An isoleucine sits in a loop on the target, a cupin type-2 domain protein from an unclassified Desulfovibrio, where it offers a hydrophobic foothold beside a patch of strands. This patch was the site for a 124-residue nanobody, mutated one position at a time by a script. The structures and all effects on binding came from prediction, so they are presumably sensible guesses, but none was measured.

Target sequence: MTNQPPYRIADKERILETADARVTVMTLAPGQAIPVHRHSQVTDTTFCLAGIALVQLFDPDEGLRLTTGERAVAPPDRVHRVSNIGTIPCRLLLVQGPGRYDFLSA

Starting nanobody: QVQLVESGGGLVQAGGSLRLSCAASRRHALVIWMAWFRQAPGKEREFVAKINKYIGTTTYGDSVKGRFTISRDNAEYLVYLQMDSLKPEDTAVYYCAAGVEPYVGDSAEDYNYWGQGTQVTVSS

Predicted complex (target, then binder):
């Protein structure tokens, strides 16, 4: 069994997963990121629960700073990156749907 | 690609001040950090200051702390270095740099894009 360290993220907890939706609480340590990617079907809504996050969207380029209670939306096929730009752990709520989840490298 | 252009360099007497500017040729969505480095002849590039484009957090090299101030303007495309109480040892080529990683340190290798540099000469 391969034991991969959480290099890109500090912690991930799946709250709900159905055929049509995925809800995850994710913790990023300072400087960690979900790399540049897209989803072919789901809308990826990222809420900041604690700390400071940056959601970068591409084509057109946009940077959205999130603090507690704020959110950003990446529609299907919208390339994006999510990172912790603060100095403390950042907690995120990811709501991904409707549709089948995938993770496509940009 | 991001192109960075420094301006504001020149000759100044010790004790004087200069303000350097760094302009990006275009918005770059990946850039999170802007920084200044400097290099005197025969020496390695030395970290001067950095600023987070989004939250404004700043850090300074020990040799310039208290004398230099890095700032950004409302346009997000401009970064400044205010240099006060200048000394002959501040003489160097000053470089603007941009980093795309959420964390960057004081090492030149942490930065992805660089300007051509502007000369600052401080006479005694």
């Amino acid at each position: 069994m391969t034991n991969q360290p959480p290099y890109r993220i500090a912690d991930k907890e799946r709250i709900l997963e159905t055929a049509d939706a995925r809800v995850t609480v994710m913790t990023l340590a300072p400087g960690q990121a979900i790399p540049v990617h897209r989803h072919s079907q789901v809308t990826d809504t990222t809420f900041c629960l604690a700390g400071i996050a940056l959601v970068q969207l591409f084509d057109p380029d946009e940077g959205l700073r999130l603090t507690t209670g704020e959110r950003a939306v990446a529609p299907p096929d919208r390339v994006h990156r999510v990172s912790n730009i603060g100095t403390i752990p950042c907690r995120l709520l990811l709501v991904q749907g409707p549709g089948r989840y995938d993770f496509l490298s940009a | 690609q991001v192109q960075l252009v420094e301006s504001g360099g020149g000759l100044v007497q010790a004790g004087g001040s200069l303000r350097l500017s760094c302009a990006a040729s275009r918005r770059h969505a990946l850039v999170i950090w802007m920084a200044w480095f400097r290099q005197a002849p025969g020496k390695e590039r030395e970290f001067v200051a950095k600023i987070n484009k989004y939250i404004g957090t700043t850090t300074y090299g020990d040799s310039v702390k208290g004398r230099f101030t890095i700032s950004r303007d409302n346009a997000e495309y401009l970064v400044y270095l205010q240099m006060d109480s200048l000394k002959p040892e501040d003489t160097a080529v000053y470089y603007c740099a941009a980093g795309v990683e959420p964390y960057v340190g004081d090492s030149a290798e942490d930065y992805n894009y660089w300007g051509q540099g502007t000369q600052v000469t401080v006479s005694s």

Numbering runs sequentially along each chain and follows no antibody scheme. That isoleucine is the target's I85. In the starting model, CDR1 lay against target residues Q56, F58, D61, L54 and I85, CDR2 against I52, L54, G63 and R65, and CDR3 against G31, R81 and S83.

The first variant changed Y to S at position 54 of the binder, in CDR2, where the tyrosine rested on the target's L54 and G63. This was predicted to be severely damaging. No reliable pose emerged, probably because serine is too small to cover that surface.

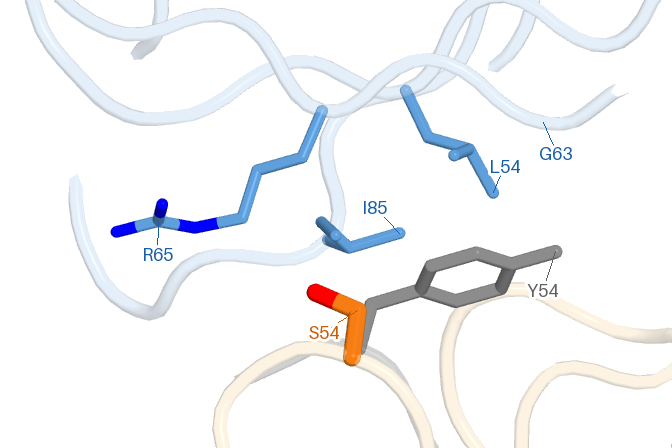
Y to S at position 54, overlaid on the earlier pose near target L54, G63, R65 and I85, with the old side chain gray, the new one orange and target residues blue. Only one of the repeated predictions is pictured each time, with dashes for its possible hydrogen bonds; the description keeps to bonds found in a majority of the models.

Next came P to I at position 102, in CDR3. The proline touched the target's G31, R81 and S83. The mutation was predicted to be advantageous, and this variant became the working design. Isoleucine kept G31 and S83 and traded R81 for I85, a hydrophobic pairing that may explain the gain. Elsewhere, the backbones of binder H28 and A29 gained hydrogen bonds to target D61, while that of binder V100 lost one to R81.

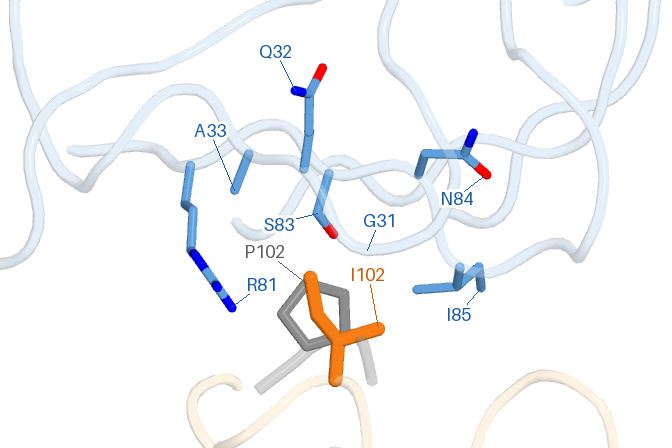
P to I at position 102, with target G31, R81, S83 and I85.

That isoleucine, against target G31, S83 and I85, was then exchanged: I to Y at position 102. Tyrosine was predicted to be tolerated, with no real change, so isoleucine stayed. The ring left S83, touched P30, G31 and I85, and its hydroxyl bonded to the backbone of G86, perhaps offsetting the cost of its bulk.

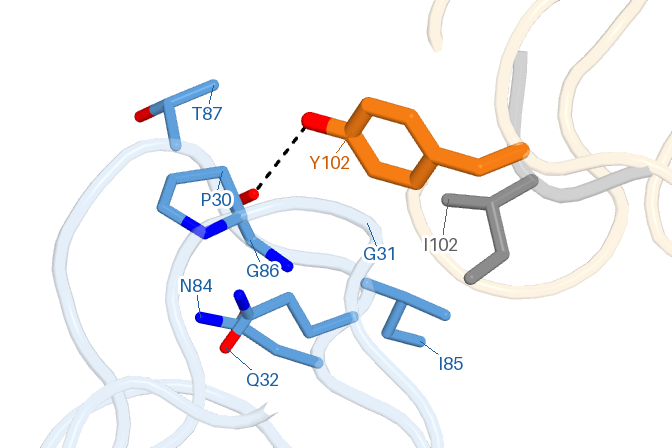
I to Y at position 102, with target P30, G31, I85 and G86.

In CDR2, I to L at position 55 altered a residue that now leaned on the target's I85. The prediction was advantageous, and leucine joined the working design. It kept I85 and also reached I52 and R65. Branching farther from the backbone probably let it spread across both target isoleucines.

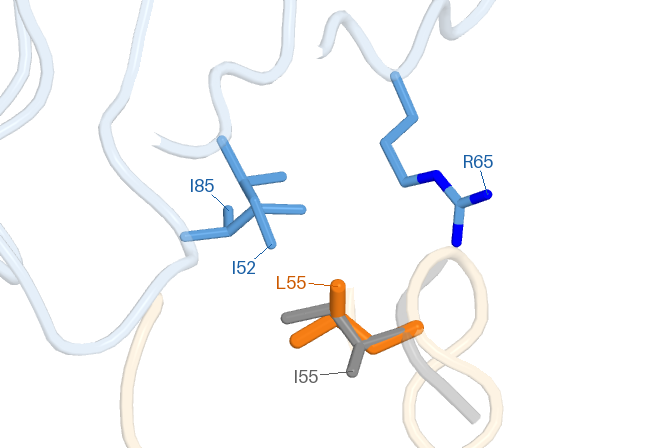
I to L at position 55, with target I52, R65 and I85.

Y to L at position 54 replaced the tyrosine that covered target L54 and G63 and by now also made a backbone hydrogen bond to R65. It was predicted to be highly damaging. The model could not place the binder with confidence, suggesting that hydrophobicity alone cannot substitute for the flat ring.

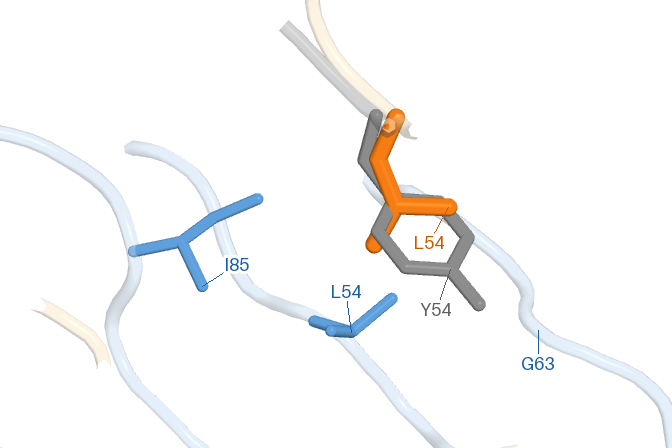
Y to L at position 54, overlaid on the earlier pose near target L54, G63 and I85.

In CDR1, R to T at position 27 shortened a side chain lying against the target's F58. The change was predicted to be damaging. Threonine only grazed D61, and binder H28 lost its hold on that residue. Arginine's length was probably needed to reach this loop.

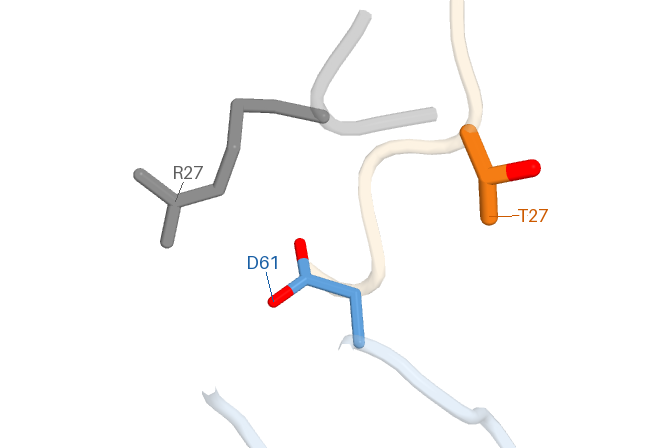
R to T at position 27, with the old binder overlaid on the new pose near target D61.

Another CDR1 variant made I to V at position 32, where isoleucine pressed on the target's L54. It was predicted to be severely damaging. Valine lost L54 and merely brushed Q56 and R81, while binder H28 and Y103 lost hydrogen bonds. A single missing carbon apparently left it too short.

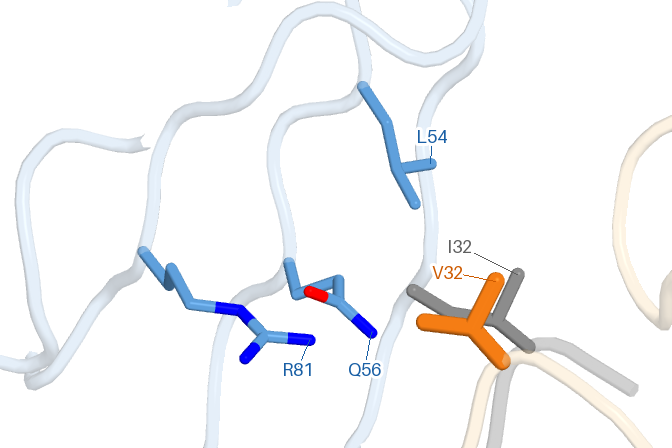
I to V at position 32, with target L54, Q56 and R81.

I to T at position 102 put a polar group where isoleucine met target G31, S83 and I85. This was predicted to be damaging. Threonine hydrogen-bonded to R81 but lost S83, and binder Y103 lost its bond to the G31 backbone. The new polar contact seemingly did not repay the poorer packing.

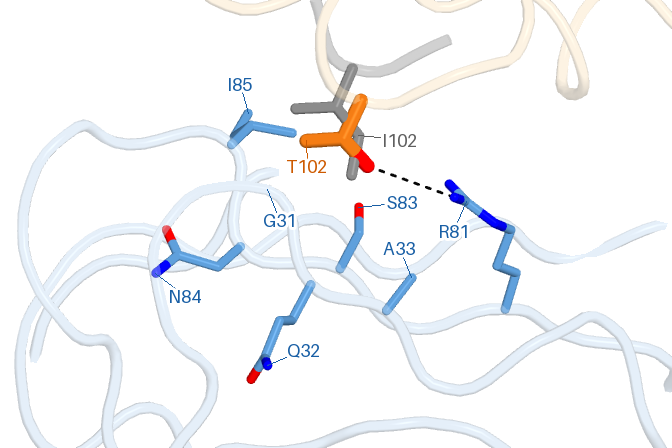
I to T at position 102, with target G31, R81, S83 and I85.

I to L at position 32 kept the size of the side chain touching target L54 but moved its branch. The predicted effect was very damaging, and no dependable pose was found. Together with valine, this suggested that shape matters here as well as size.

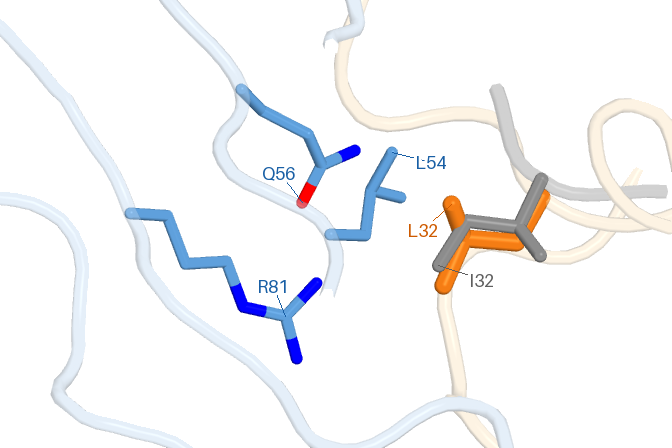
I to L at position 32, with target L54, Q56 and R81.

In CDR3, Y to E at position 103 replaced a tyrosine that lay on the target's P30 and G31 and hydrogen-bonded to the G31 backbone. Glutamate was predicted to be tolerated, leaving things about level, and tyrosine was retained. The new residue made no lasting target contact, so the tyrosine's contacts appeared dispensable.

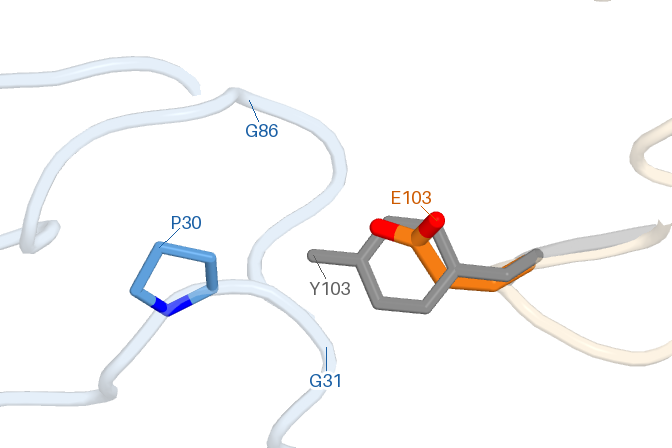
Y to E at position 103, with target P30, G31 and G86.

I to F at position 102 set a ring in the spot facing target G31, S83 and I85. It was predicted to be severely damaging. Phenylalanine kept all three partners and added R81, so the contacts do not explain the result. Possibly a ring fits awkwardly here unless tyrosine's hydroxyl anchors it.

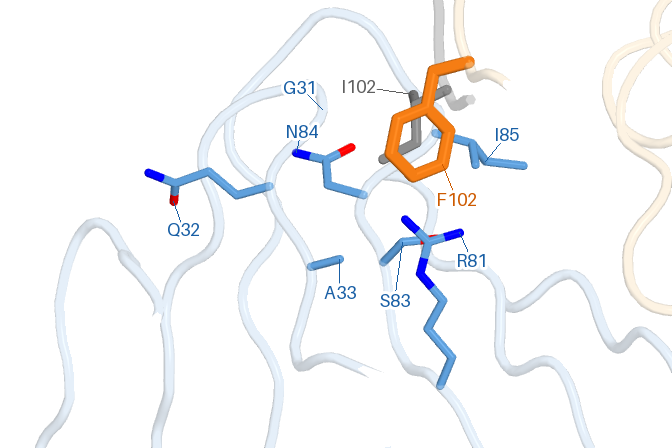
I to F at position 102, with target G31, R81, S83 and I85.

Y to R at position 54 exchanged the ring over target L54 and G63 for a long, charged chain. The mutation was predicted to be highly damaging, and no convincing pose emerged. As with serine and leucine, losing the ring was the likely cause, and the target's nearby R65 may have added repulsion.

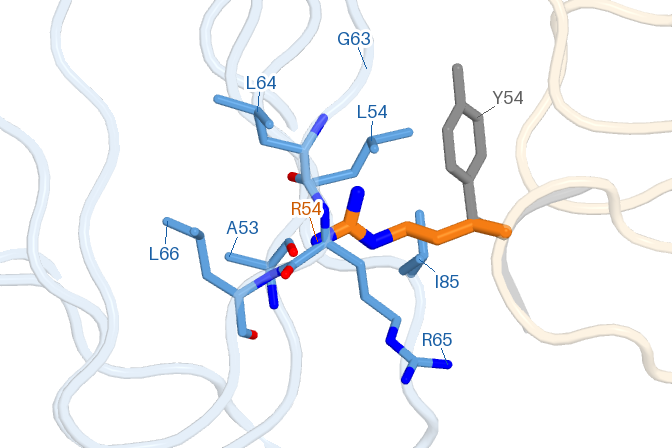
Y to R at position 54, overlaid on the earlier pose near target L54, G63 and R65.

Y to L at position 103 removed the ring and hydroxyl that met target P30 and G31. Leucine was predicted to be damaging. It touched only G31, and binder H28 let go of D61. Since glutamate was tolerated with less contact still, lost packing at this position cannot account for the drop.

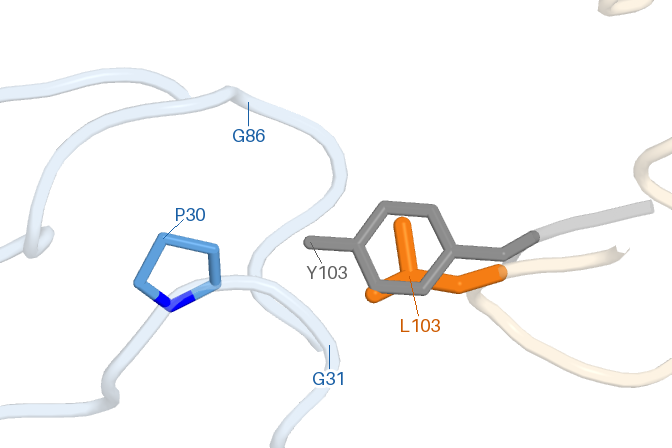
Y to L at position 103, with target P30, G31 and G86.

Also in CDR3, V to W at position 100 enlarged a residue that only skimmed the target's R81. This was predicted to be severely damaging. Tryptophan's backbone bonded to R81, and binder H28 lost D61. The big side chain found no partner and may instead have distorted the binder's loops.

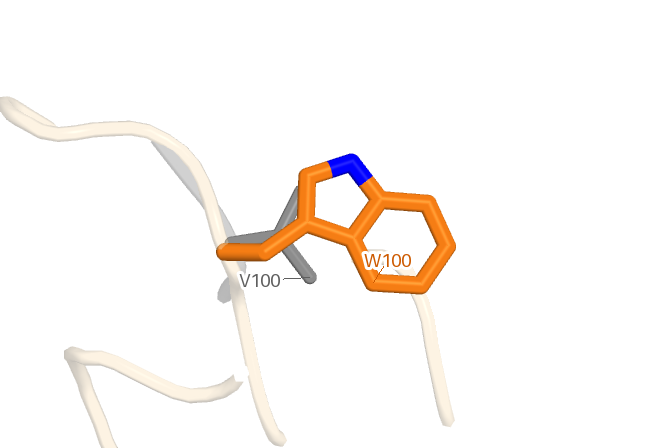
V to W at position 100, with no target residue close enough to draw.

I to Y at position 32 brought an aromatic ring to the contact with target L54. The prediction was very damaging, with no trustworthy pose. Tyrosine was probably too large for a space that seemed closely fitted to isoleucine.

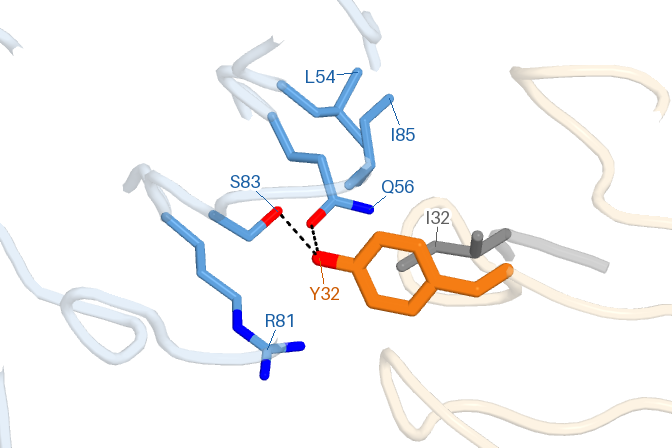
I to Y at position 32, with target L54, Q56, R81, S83 and I85.

V to I at position 31 lengthened a CDR1 residue that had no consistent contact with the target. It was predicted to be advantageous and entered the working design. Isoleucine made no steady contact either, but binder R26 gained a salt bridge to target D61, and R27 touched D61 as H28 withdrew. Binder I102 also reached R81. The effect was presumably indirect, through a reshaping of CDR1.

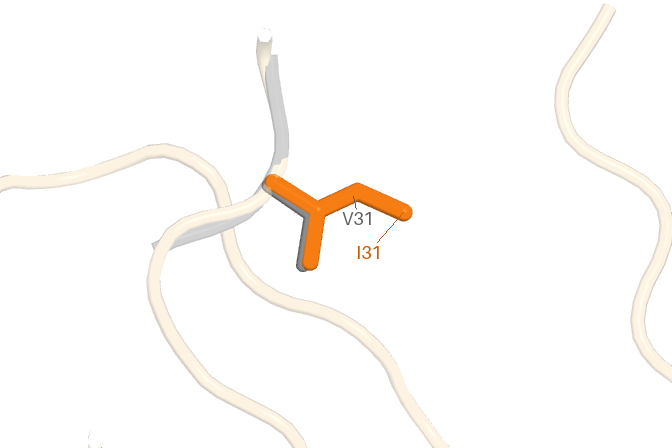
V to I at position 31, with no target residue close enough to draw.

That variant was the best overall, carrying I31, L55 and I102. Its predicted binding was far better than that of the starting design, though the modelled interface was only moderately certain.

Final nanobody: QVQLVESGGGLVQAGGSLRLSCAASRRHALIIWMAWFRQAPGKEREFVAKINKYLGTTTYGDSVKGRFTISRDNAEYLVYLQMDSLKPEDTAVYYCAAGVEIYVGDSAEDYNYWGQGTQVTVSS

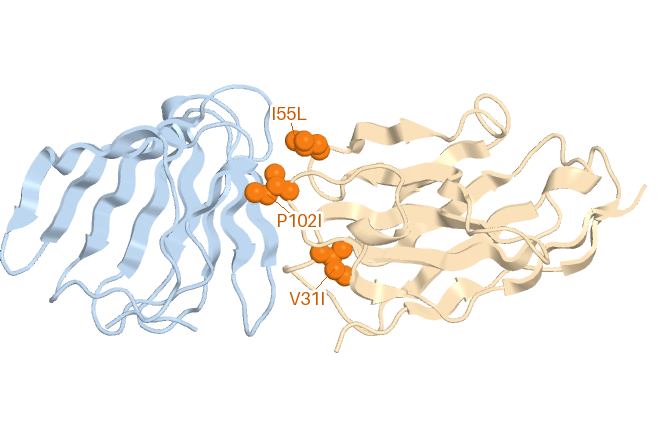
The final complex, with the target pale blue, the binder pale orange and the side chains that differ from the start as orange spheres.

Against this target, the predictions favor closely fitted hydrophobic side chains around its L54 and I85. Binder Y54 and I32 cover L54, and every replacement tried for either was predicted to be severely damaging. Binder L55 and I102 meet I85, with leucine also reaching I52 and isoleucine spanning G31, R81 and S83. Tyrosine was an acceptable alternative at 102, but threonine and phenylalanine were not.

At the target's D61, the predictions favor a long arginine at binder position 27, with R26 supplying a salt bridge and the A29 backbone bonding to Q56 and D61. Isoleucine at 31 may help position that loop. Position 103 accepted tyrosine or glutamate, while leucine there and tryptophan at 100 look best avoided. New contacts alone were a poor guide, since several variants gained one and were still predicted to bind worse.